Designing a small binder for L-2-amino-thiazoline-4-carboxylic acid hydrolase

The site on this Bacillota enzyme poses a problem of mixed chemistry. Greasy side chains lie among acidic and basic ones, so a binder must cover nonpolar surface without stranding polar groups away from water. The starting design is an 80-residue helical minibinder. All structures and binding outcomes here come from computation, and none has been measured.

Target sequence: MSITNEAKIKDPSTQAMRGLCAKRATTICYMIDEAKKLGLDDAFARKAIWQYGLDIGNEIKKQMKDPSDMVEFAEFFGIGFDKNIYEMQTVAADAEKLHIDFHYCPYVAQWLKMGRPVAELDRLCDIAMEGDRAIGACFEDFKFTLGKTIAQGNCVCEIRFDKVGK

Starting binder sequence: GRRFKKLSPEEQNEMFEGTVEKLQKADTAGEINKILTKAREALKAMGFMKYQIADVLEVLAEYAKNPDLTREILRKMFKQ

Modelled complex:
């Protein structure tokens, strides 16, 4: 299996912000390595990243007029540097869903640069996605689903929020 | 509700590089604090959340003339 993860946006601010993502990817990886030496699994990392996602999701919720309004929710995604960092493409956005494709992953890029085995990347990506899962969990009416990912050898990461009960 | 000012990718990069240029010339905590405060307010107006603003300012600090002092001012700014 080969991974394709080619950045198209190369401006200095995007490259600088991706450097922060690279530091986070490195730190996550090394913390998991050290936990493994102590006989621990990755549960601590998932729990920590989950809490980080709850903080983000609750901040979004506080700013919304109606926490069930998917159109309003969508206004918090793809703004500013994140759109460029992940090369986000909105593929569907309406009252019932927010579906975004990420065309670049700075985390995968860093893990490959570190020489991490390709077989490890799916697990590392899944751990990192606890943040988005926690964002979704802040909203009673939304469900987050992670679709195909670049770490699995796909062209994009599929970020999917859907209204529940539909 | 609030309206967010959306910038093009080019305008966003220009704001970033302009802030770097100012931080590279700033010698005092007062100068640094003014630059960071102005950048924070601009990012708020663009609709960035607190954690996103903190991330951008932390990255900008790496390019400052005095990164350690800039980071110290950032810690105080986001302490609360």
């Amino acid at each position: 299996m080969s991974i394709t993860n080619e950045a198209k946006i190369k401006d200095p601010s995007t490259q600088a912000m991706r450097g922060l993502c690279a530091k986070r990817a490195t730190t996550i990886c090394y913390m998991i390595d050290e936990a493994k030496k102590l006989g621990l699994d990755d549960a601590f990392a998932r729990k920590a990243i989950w809490q980080y996602g709850l903080d983000i999701g609750n901040e979004i919720k506080k700013q919304m007029k109606d926490p069930s309004d998917m159109v309003e929710f969508a206004e918090f995604f793809g703004i500013g540097f994140d759109k460029n960092i992940y090369e986000m493409q909105t593929v569907a956005a309406d009252a019932e869903k927010l579906h975004i494709d990420f065309h670049y992953c700075p985390y995968v890029a860093q893990w490959l640069k570190m020489g991490r085995p390709v077989a490890e990347l799916d697990r590392l990506c899944d751990i990192a996605m606890e943040g988005d899962r926690a964002i979704g969990a802040c909203f009673e009416d939304f469900k987050f689903t992670l679709g195909k990912t670049i770490a699995q050898g796909n062209c994009v990461c599929e970020i999917r929020f859907d209204k529940v009960g539909k | 509700g609030r309206r967010f000012k959306k910038l093009s990718p080019e305008e966003q990069n220009e704001m970033f590089e302009g802030t770097v240029e100012k931080l590279q010339k700033a010698d005092t905590a007062g100068e640094i604090n003014k630059i960071l405060t102005k950048a924070r307010e601009a990012l708020k107006a663009m609709g960035f959340m607190k954690y996103q603003i903190a991330d951008v300012l932390e990255v900008l600090a790496e390019y400052a003339k005095n990164p350690d002092l800039t980071r110290e001012i950032l810690r105080k700014m986001f302490k609360q």

Each mutant is built on and compared with the baseline, the best design up to that point.

1. Q: What happens with threonine in place of the binder's Leu43, phenylalanine in place of both Tyr51 and Tyr63, and aspartate in place of Glu62? A: The mutant is predicted to be strongly deleterious. In the baseline, Tyr51, Glu62 and Tyr63 of the third helix meet the target's Ile56, Lys23 and Ala16, respectively, while Leu43 has no steady contact. A shorter acid might struggle to reach Lys23, but the mutant cannot be docked reliably and no single mutation can be blamed.

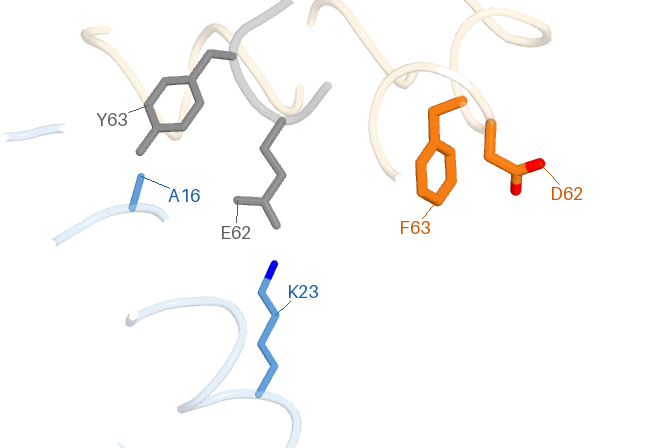
Phenylalanine in place of Tyr63 and aspartate in place of Glu62, overlaid on the earlier pose near the target's Ala16 and Lys23, with old side chains gray, new ones orange and target residues blue. Each close-up shows one of several predicted models, with close polar atoms joined by dashes; the text counts only contacts that most of the models share.

2. Q: How does asparagine in place of the binder's Gln52 fare? A: This mutation is computed to be highly unfavorable. Gln52, in the third helix, hydrogen-bonds to the target's Asp82, and the mutant has no trustworthy pose. Asparagine keeps the amide but is one carbon shorter, which suggests that reach matters.

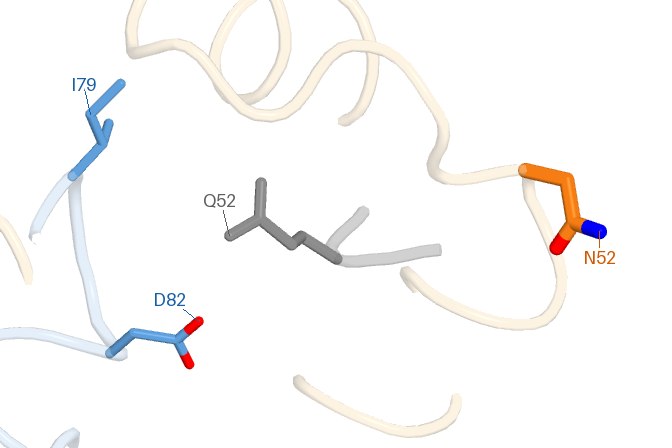
Asparagine in place of Gln52, overlaid on the earlier pose near the target's Ile79 and Asp82.

3. Q: What about leucine in place of Met49, in the loop before the binder's third helix? A: It is predicted to be beneficial and becomes the baseline. Methionine touches only the target's Ile60, whereas leucine also reaches Glu59 and Phe76, and the backbone of the binder's Lys50 gains a hydrogen bond to Glu59. The branched side chain probably fits this largely nonpolar patch more snugly.

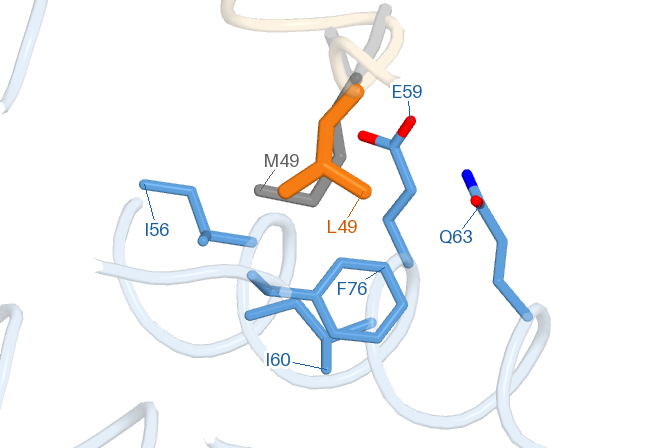
Leucine in place of Met49, with the target's Glu59, Ile60 and Phe76.

4. Q: What comes of tryptophan in place of the binder's Phe48 and phenylalanine in place of Asp55? A: The pair is computed to be favorable and is carried forward. Asp55 lies against the target's Leu20 and forms a salt bridge with Arg24; phenylalanine gives up that bridge but covers the target's Met17, Leu20, Cys21, Arg24 and Ile85. Position 48 keeps contact with the target's Gly80 and loses Phe81. Extra nonpolar burial may pay for the lost charge pair, although the binder also shifts and neither mutation is tested alone.

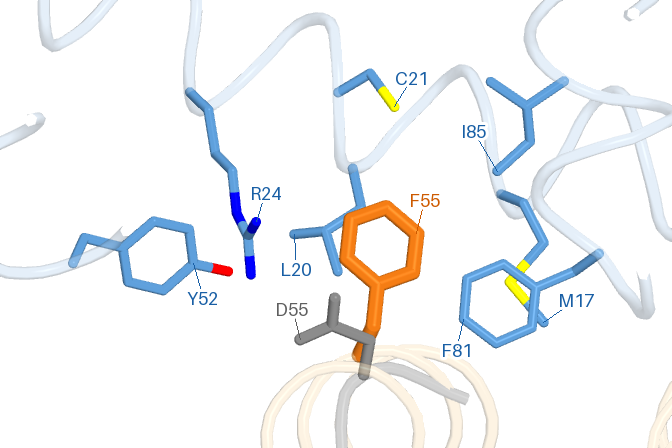
Phenylalanine in place of Asp55, with the target's Met17, Leu20, Cys21, Arg24 and Ile85.

5. Q: And asparagine in place of the binder's Thr19, leucine in place of Trp48 and aspartate in place of Phe55? A: Together they are predicted to be beneficial, giving a new baseline. Asp55 recovers its salt bridge with the target's Arg24, Leu48 touches Ile79 instead of Gly80, and position 19 makes no steady contact either way. The pose moves again, returning the binder's Gln12 to the target's Gly80 and Phe81. Since position 55 has changed in both directions in improved mutants, neither residue is established as superior.

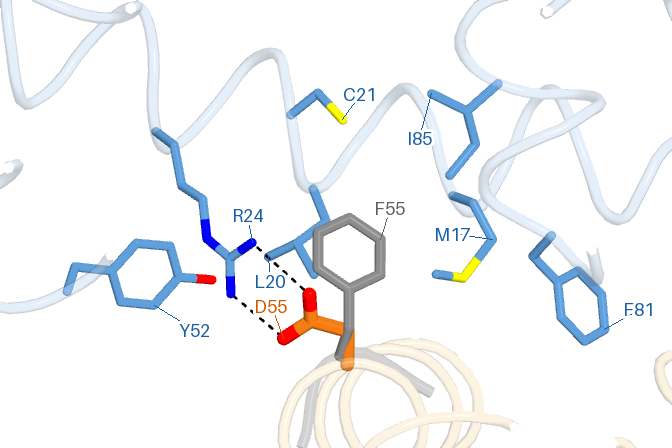
Aspartate in place of Phe55, with the target's Leu20 and Arg24.

6. Q: What does arginine in place of the binder's Leu48 do? A: The effect is computed to be very unfavorable. In a shifted pose, this loop residue leaves the target's Ile79, forms a salt bridge with Asp82 and hydrogen-bonds to Tyr86, but also approaches the positive Arg24. The binder's Gln12 loses its hold on the target's Gly80. Repulsion and displacement plausibly outweigh the new polar bonds.

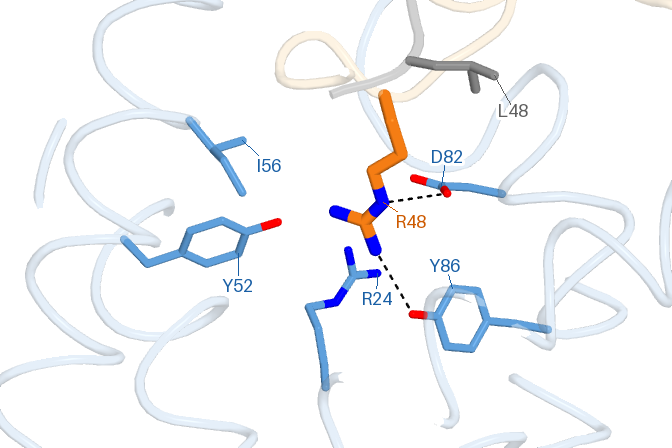
Arginine in place of Leu48, with the old binder overlaid on the new pose near the target's Arg24, Asp82 and Tyr86.

7. Q: How do tryptophan in place of the binder's Tyr51 and histidine in place of Val59 fare? A: They are predicted to be severely deleterious. Tyr51 rests on the target's Ile56, and Val59 nestles against its Ala16, Met17 and Leu20. No dependable pose emerges for the mutant. A larger, polar histidine may crowd that greasy patch, though tryptophan could also be responsible.

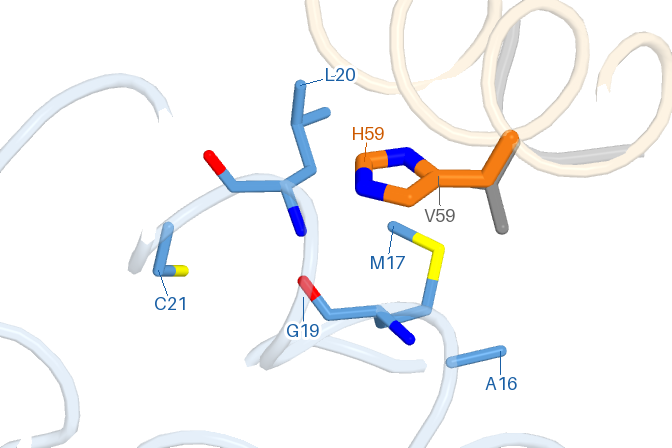
Histidine in place of Val59, overlaid on the earlier pose near the target's Ala16, Met17 and Leu20.

8. Q: What follows from tyrosine in place of the binder's Asp55 and leucine in place of Val56? A: The combination is computed to be strongly unfavorable. Tyrosine trades the bridge to the target's Arg24 for backbone hydrogen bonds to its Met17 and Cys21, plus wider packing. Leucine touches the target's Met17 and Phe81, as valine does, while the binder's Gln12 leaves Gly80. Mutant 4 improves without the bridge, so the added hydroxyl or the bulk at 56 may be the trouble.

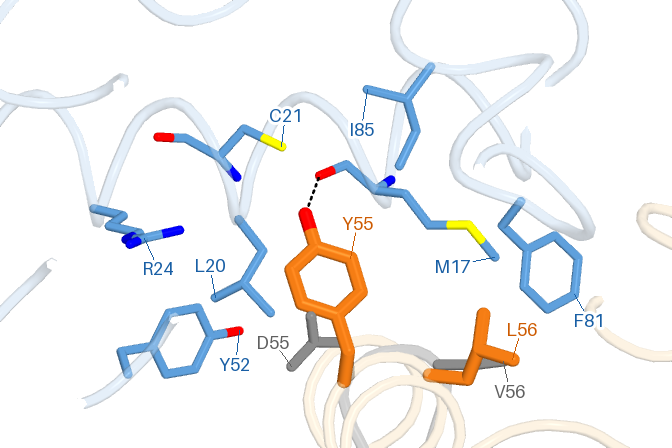
Tyrosine in place of Asp55 and leucine in place of Val56, with the target's Met17, Cys21, Arg24 and Phe81.

9. Q: What about tyrosine in place of the binder's Phe4, methionine in place of Glu17, lysine in place of Glu41 and aspartate in place of Asn66? A: This set is predicted to be beneficial, and all four mutations enter the baseline. Tyr4 gains a contact with the target's Ile79 as the binder's Leu48 loses it. Methionine, in the first helix, packs against the target's Pro12 as glutamate does, and may suit that nonpolar ring better. Positions 41 and 66 have no steady target contact. The credit cannot be divided.

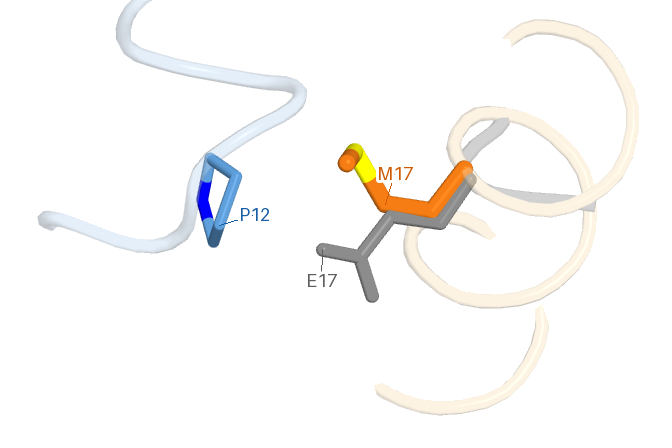
Methionine in place of Glu17, with the target's Pro12.

10. Q: What happens with isoleucine in place of the binder's Met17, threonine in place of Leu48 and phenylalanine in place of Val56? A: The result is computed to be highly unfavorable. Isoleucine loses the target's Pro12, Thr48 settles on Phe81, which leucine only grazes, and Phe56 keeps valine's partners. The binder's Arg2 also loses its hydrogen bonds to the target's Glu75. As in mutant 8, enlarging position 56 may disturb the fit, though the effect is not isolated.

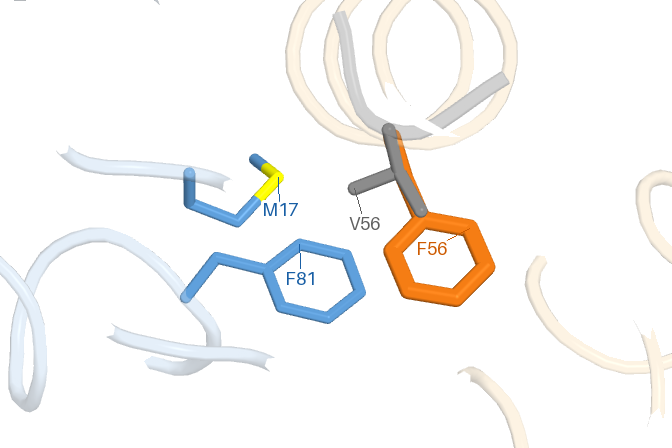
Phenylalanine in place of Val56, with the target's Met17 and Phe81.

11. Q: And leucine in place of the binder's Arg2, with methionine in place of Leu48? A: These mutations are predicted to be deleterious. Arg2 hydrogen-bonds to the target's Gln63 and Glu75 and lies against Phe76. Leucine retains only packing and its own backbone bond with Glu75. Met48 picks up the target's Gly80, apparently too little to compensate.

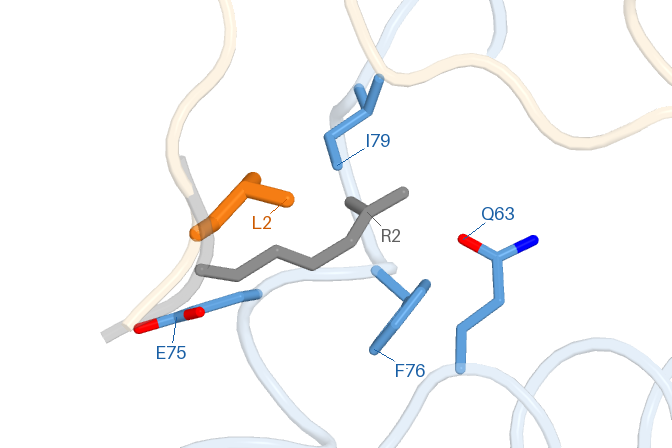
Leucine in place of Arg2, with the target's Gln63, Glu75 and Phe76.

12. Q: What do asparagine in place of the binder's Leu48 and phenylalanine in place of Tyr63 do? A: The pair is computed to be very unfavorable, with no reliable placement. In the baseline, Leu48 only brushes the target's Gly80 and Phe81, and Tyr63 covers Ala16. These modest contacts do not explain the loss. Mutant 1 also lacks the Tyr63 hydroxyl, but its removal is never tested alone.

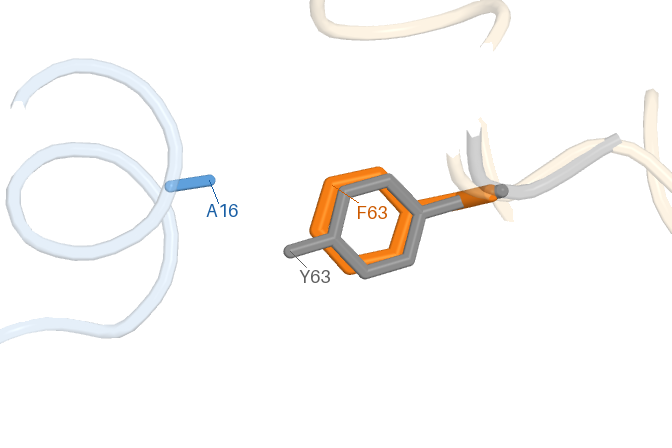
Phenylalanine in place of Tyr63, overlaid on the earlier pose near the target's Ala16.

13. Q: How about lysine in place of the binder's Gln12, serine in place of Asn33 and alanine in place of Val59? A: A strongly deleterious effect is predicted. Lysine keeps the hydrogen bond to the target's Gly80 backbone and the Phe81 contact, but no longer packs on Gly80. Position 33 has no steady contact. Alanine scarcely reaches the target's Ala16 and Met17 and loses Leu20, so an underfilled patch is a plausible contributor.

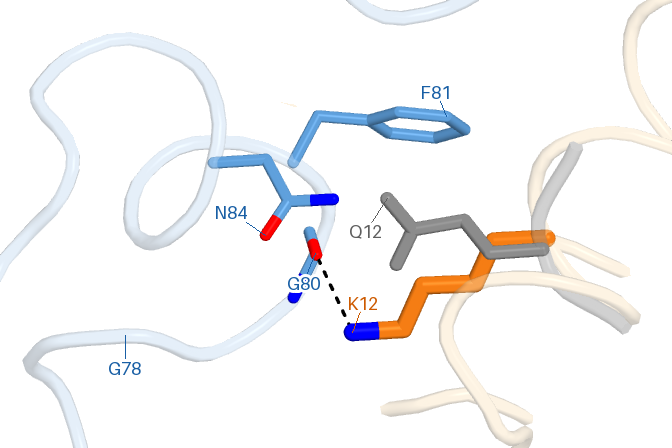
Lysine in place of Gln12, with the target's Gly80 and Phe81.

14. Q: What comes of arginine in place of the binder's Asn13, asparagine in place of Leu43, tryptophan in place of Leu49 and leucine in place of Gln52? A: The mutant is computed to be severely unfavorable, and its pose is uncertain. Baseline Asn13 hydrogen-bonds to the target's Ser13, and Leu43 grazes Phe81. Tryptophan may overfill Leu49's place beside the target's Ile60 and Phe76, while leucine cannot supply Gln52's hydrogen bond to Asp82. Any of these could matter.

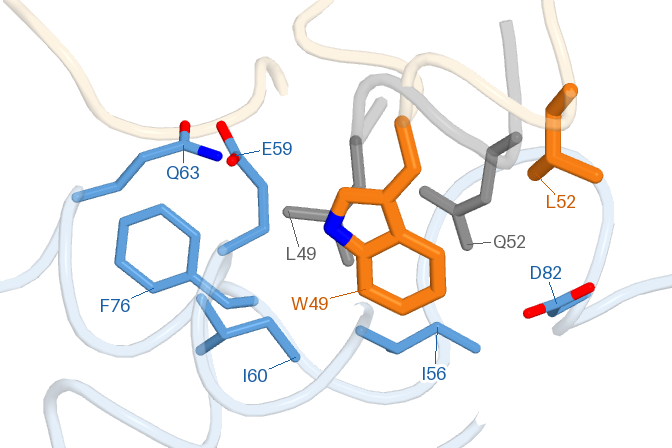
Tryptophan in place of Leu49 and leucine in place of Gln52, with the target's Ile60, Phe76 and Asp82.

15. Q: What about lysine in place of the binder's Arg2, asparagine in place of Phe16, phenylalanine in place of Leu43 and serine in place of Glu62? A: They are predicted to be highly deleterious, yielding no credible pose. Lysine offers fewer hydrogen-bond donors than Arg2, asparagine removes the ring covering the target's Ser13, Ala16 and Phe81, and serine cannot form a salt bridge with Lys23. Leu43 hardly touches the target. The losses may add up.

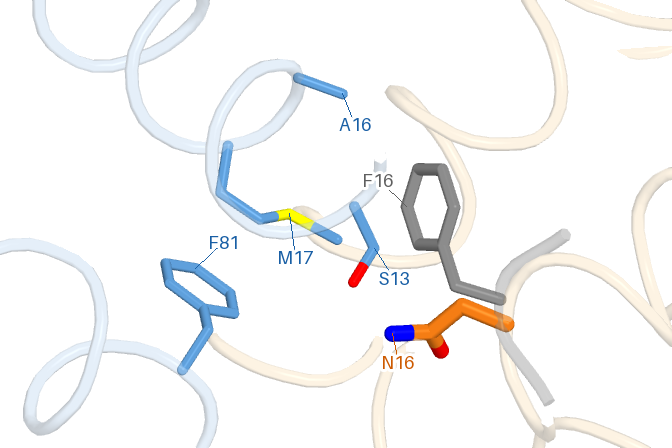
Asparagine in place of Phe16, overlaid near the target's Ser13, Ala16 and Phe81.

The best design overall is mutant 9, which has a confidently modelled interface and is predicted to be far better than the start. It carries Tyr4, Met17, Asn19, Lys41, Leu48, Leu49 and Asp66.

Final binder sequence: GRRYKKLSPEEQNEMFMGNVEKLQKADTAGEINKILTKARKALKAMGLLKYQIADVLEVLAEYAKDPDLTREILRKMFKQ

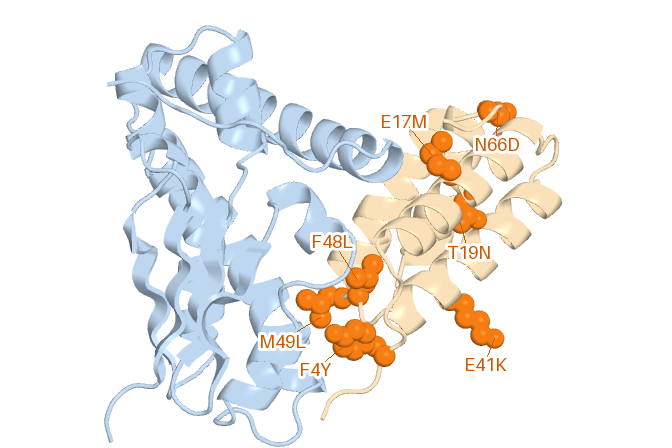
The final complex, with the target pale blue, the binder pale orange and side chains that differ from the start as orange spheres.

For this target, the predictions favor nonpolar side chains of matched size. The binder's Leu49, against the target's Ile60 and Phe76, has the clearest support. Evidence from combined mutations favors compact valines at 56 and 59, Phe16 and Tyr63 over the target's Ala16, Tyr51 on its Ile56, Met17 on its Pro12 and Tyr4 on its Ile79.

Around these, the predictions favor polar groups with enough reach, above all the binder's Gln52 for the target's Asp82. The best design also pairs its Arg2 with the target's Gln63 and Glu75, Gln12 with Gly80, Asn13 with Ser13, Asp55 with Arg24 and Glu62 with Lys23, although phenylalanine at 55 also appears in an improved mutant. The predictions argue against shortening Gln52 or placing arginine at 48 and, less certainly, against enlarging Val56 or resizing Val59.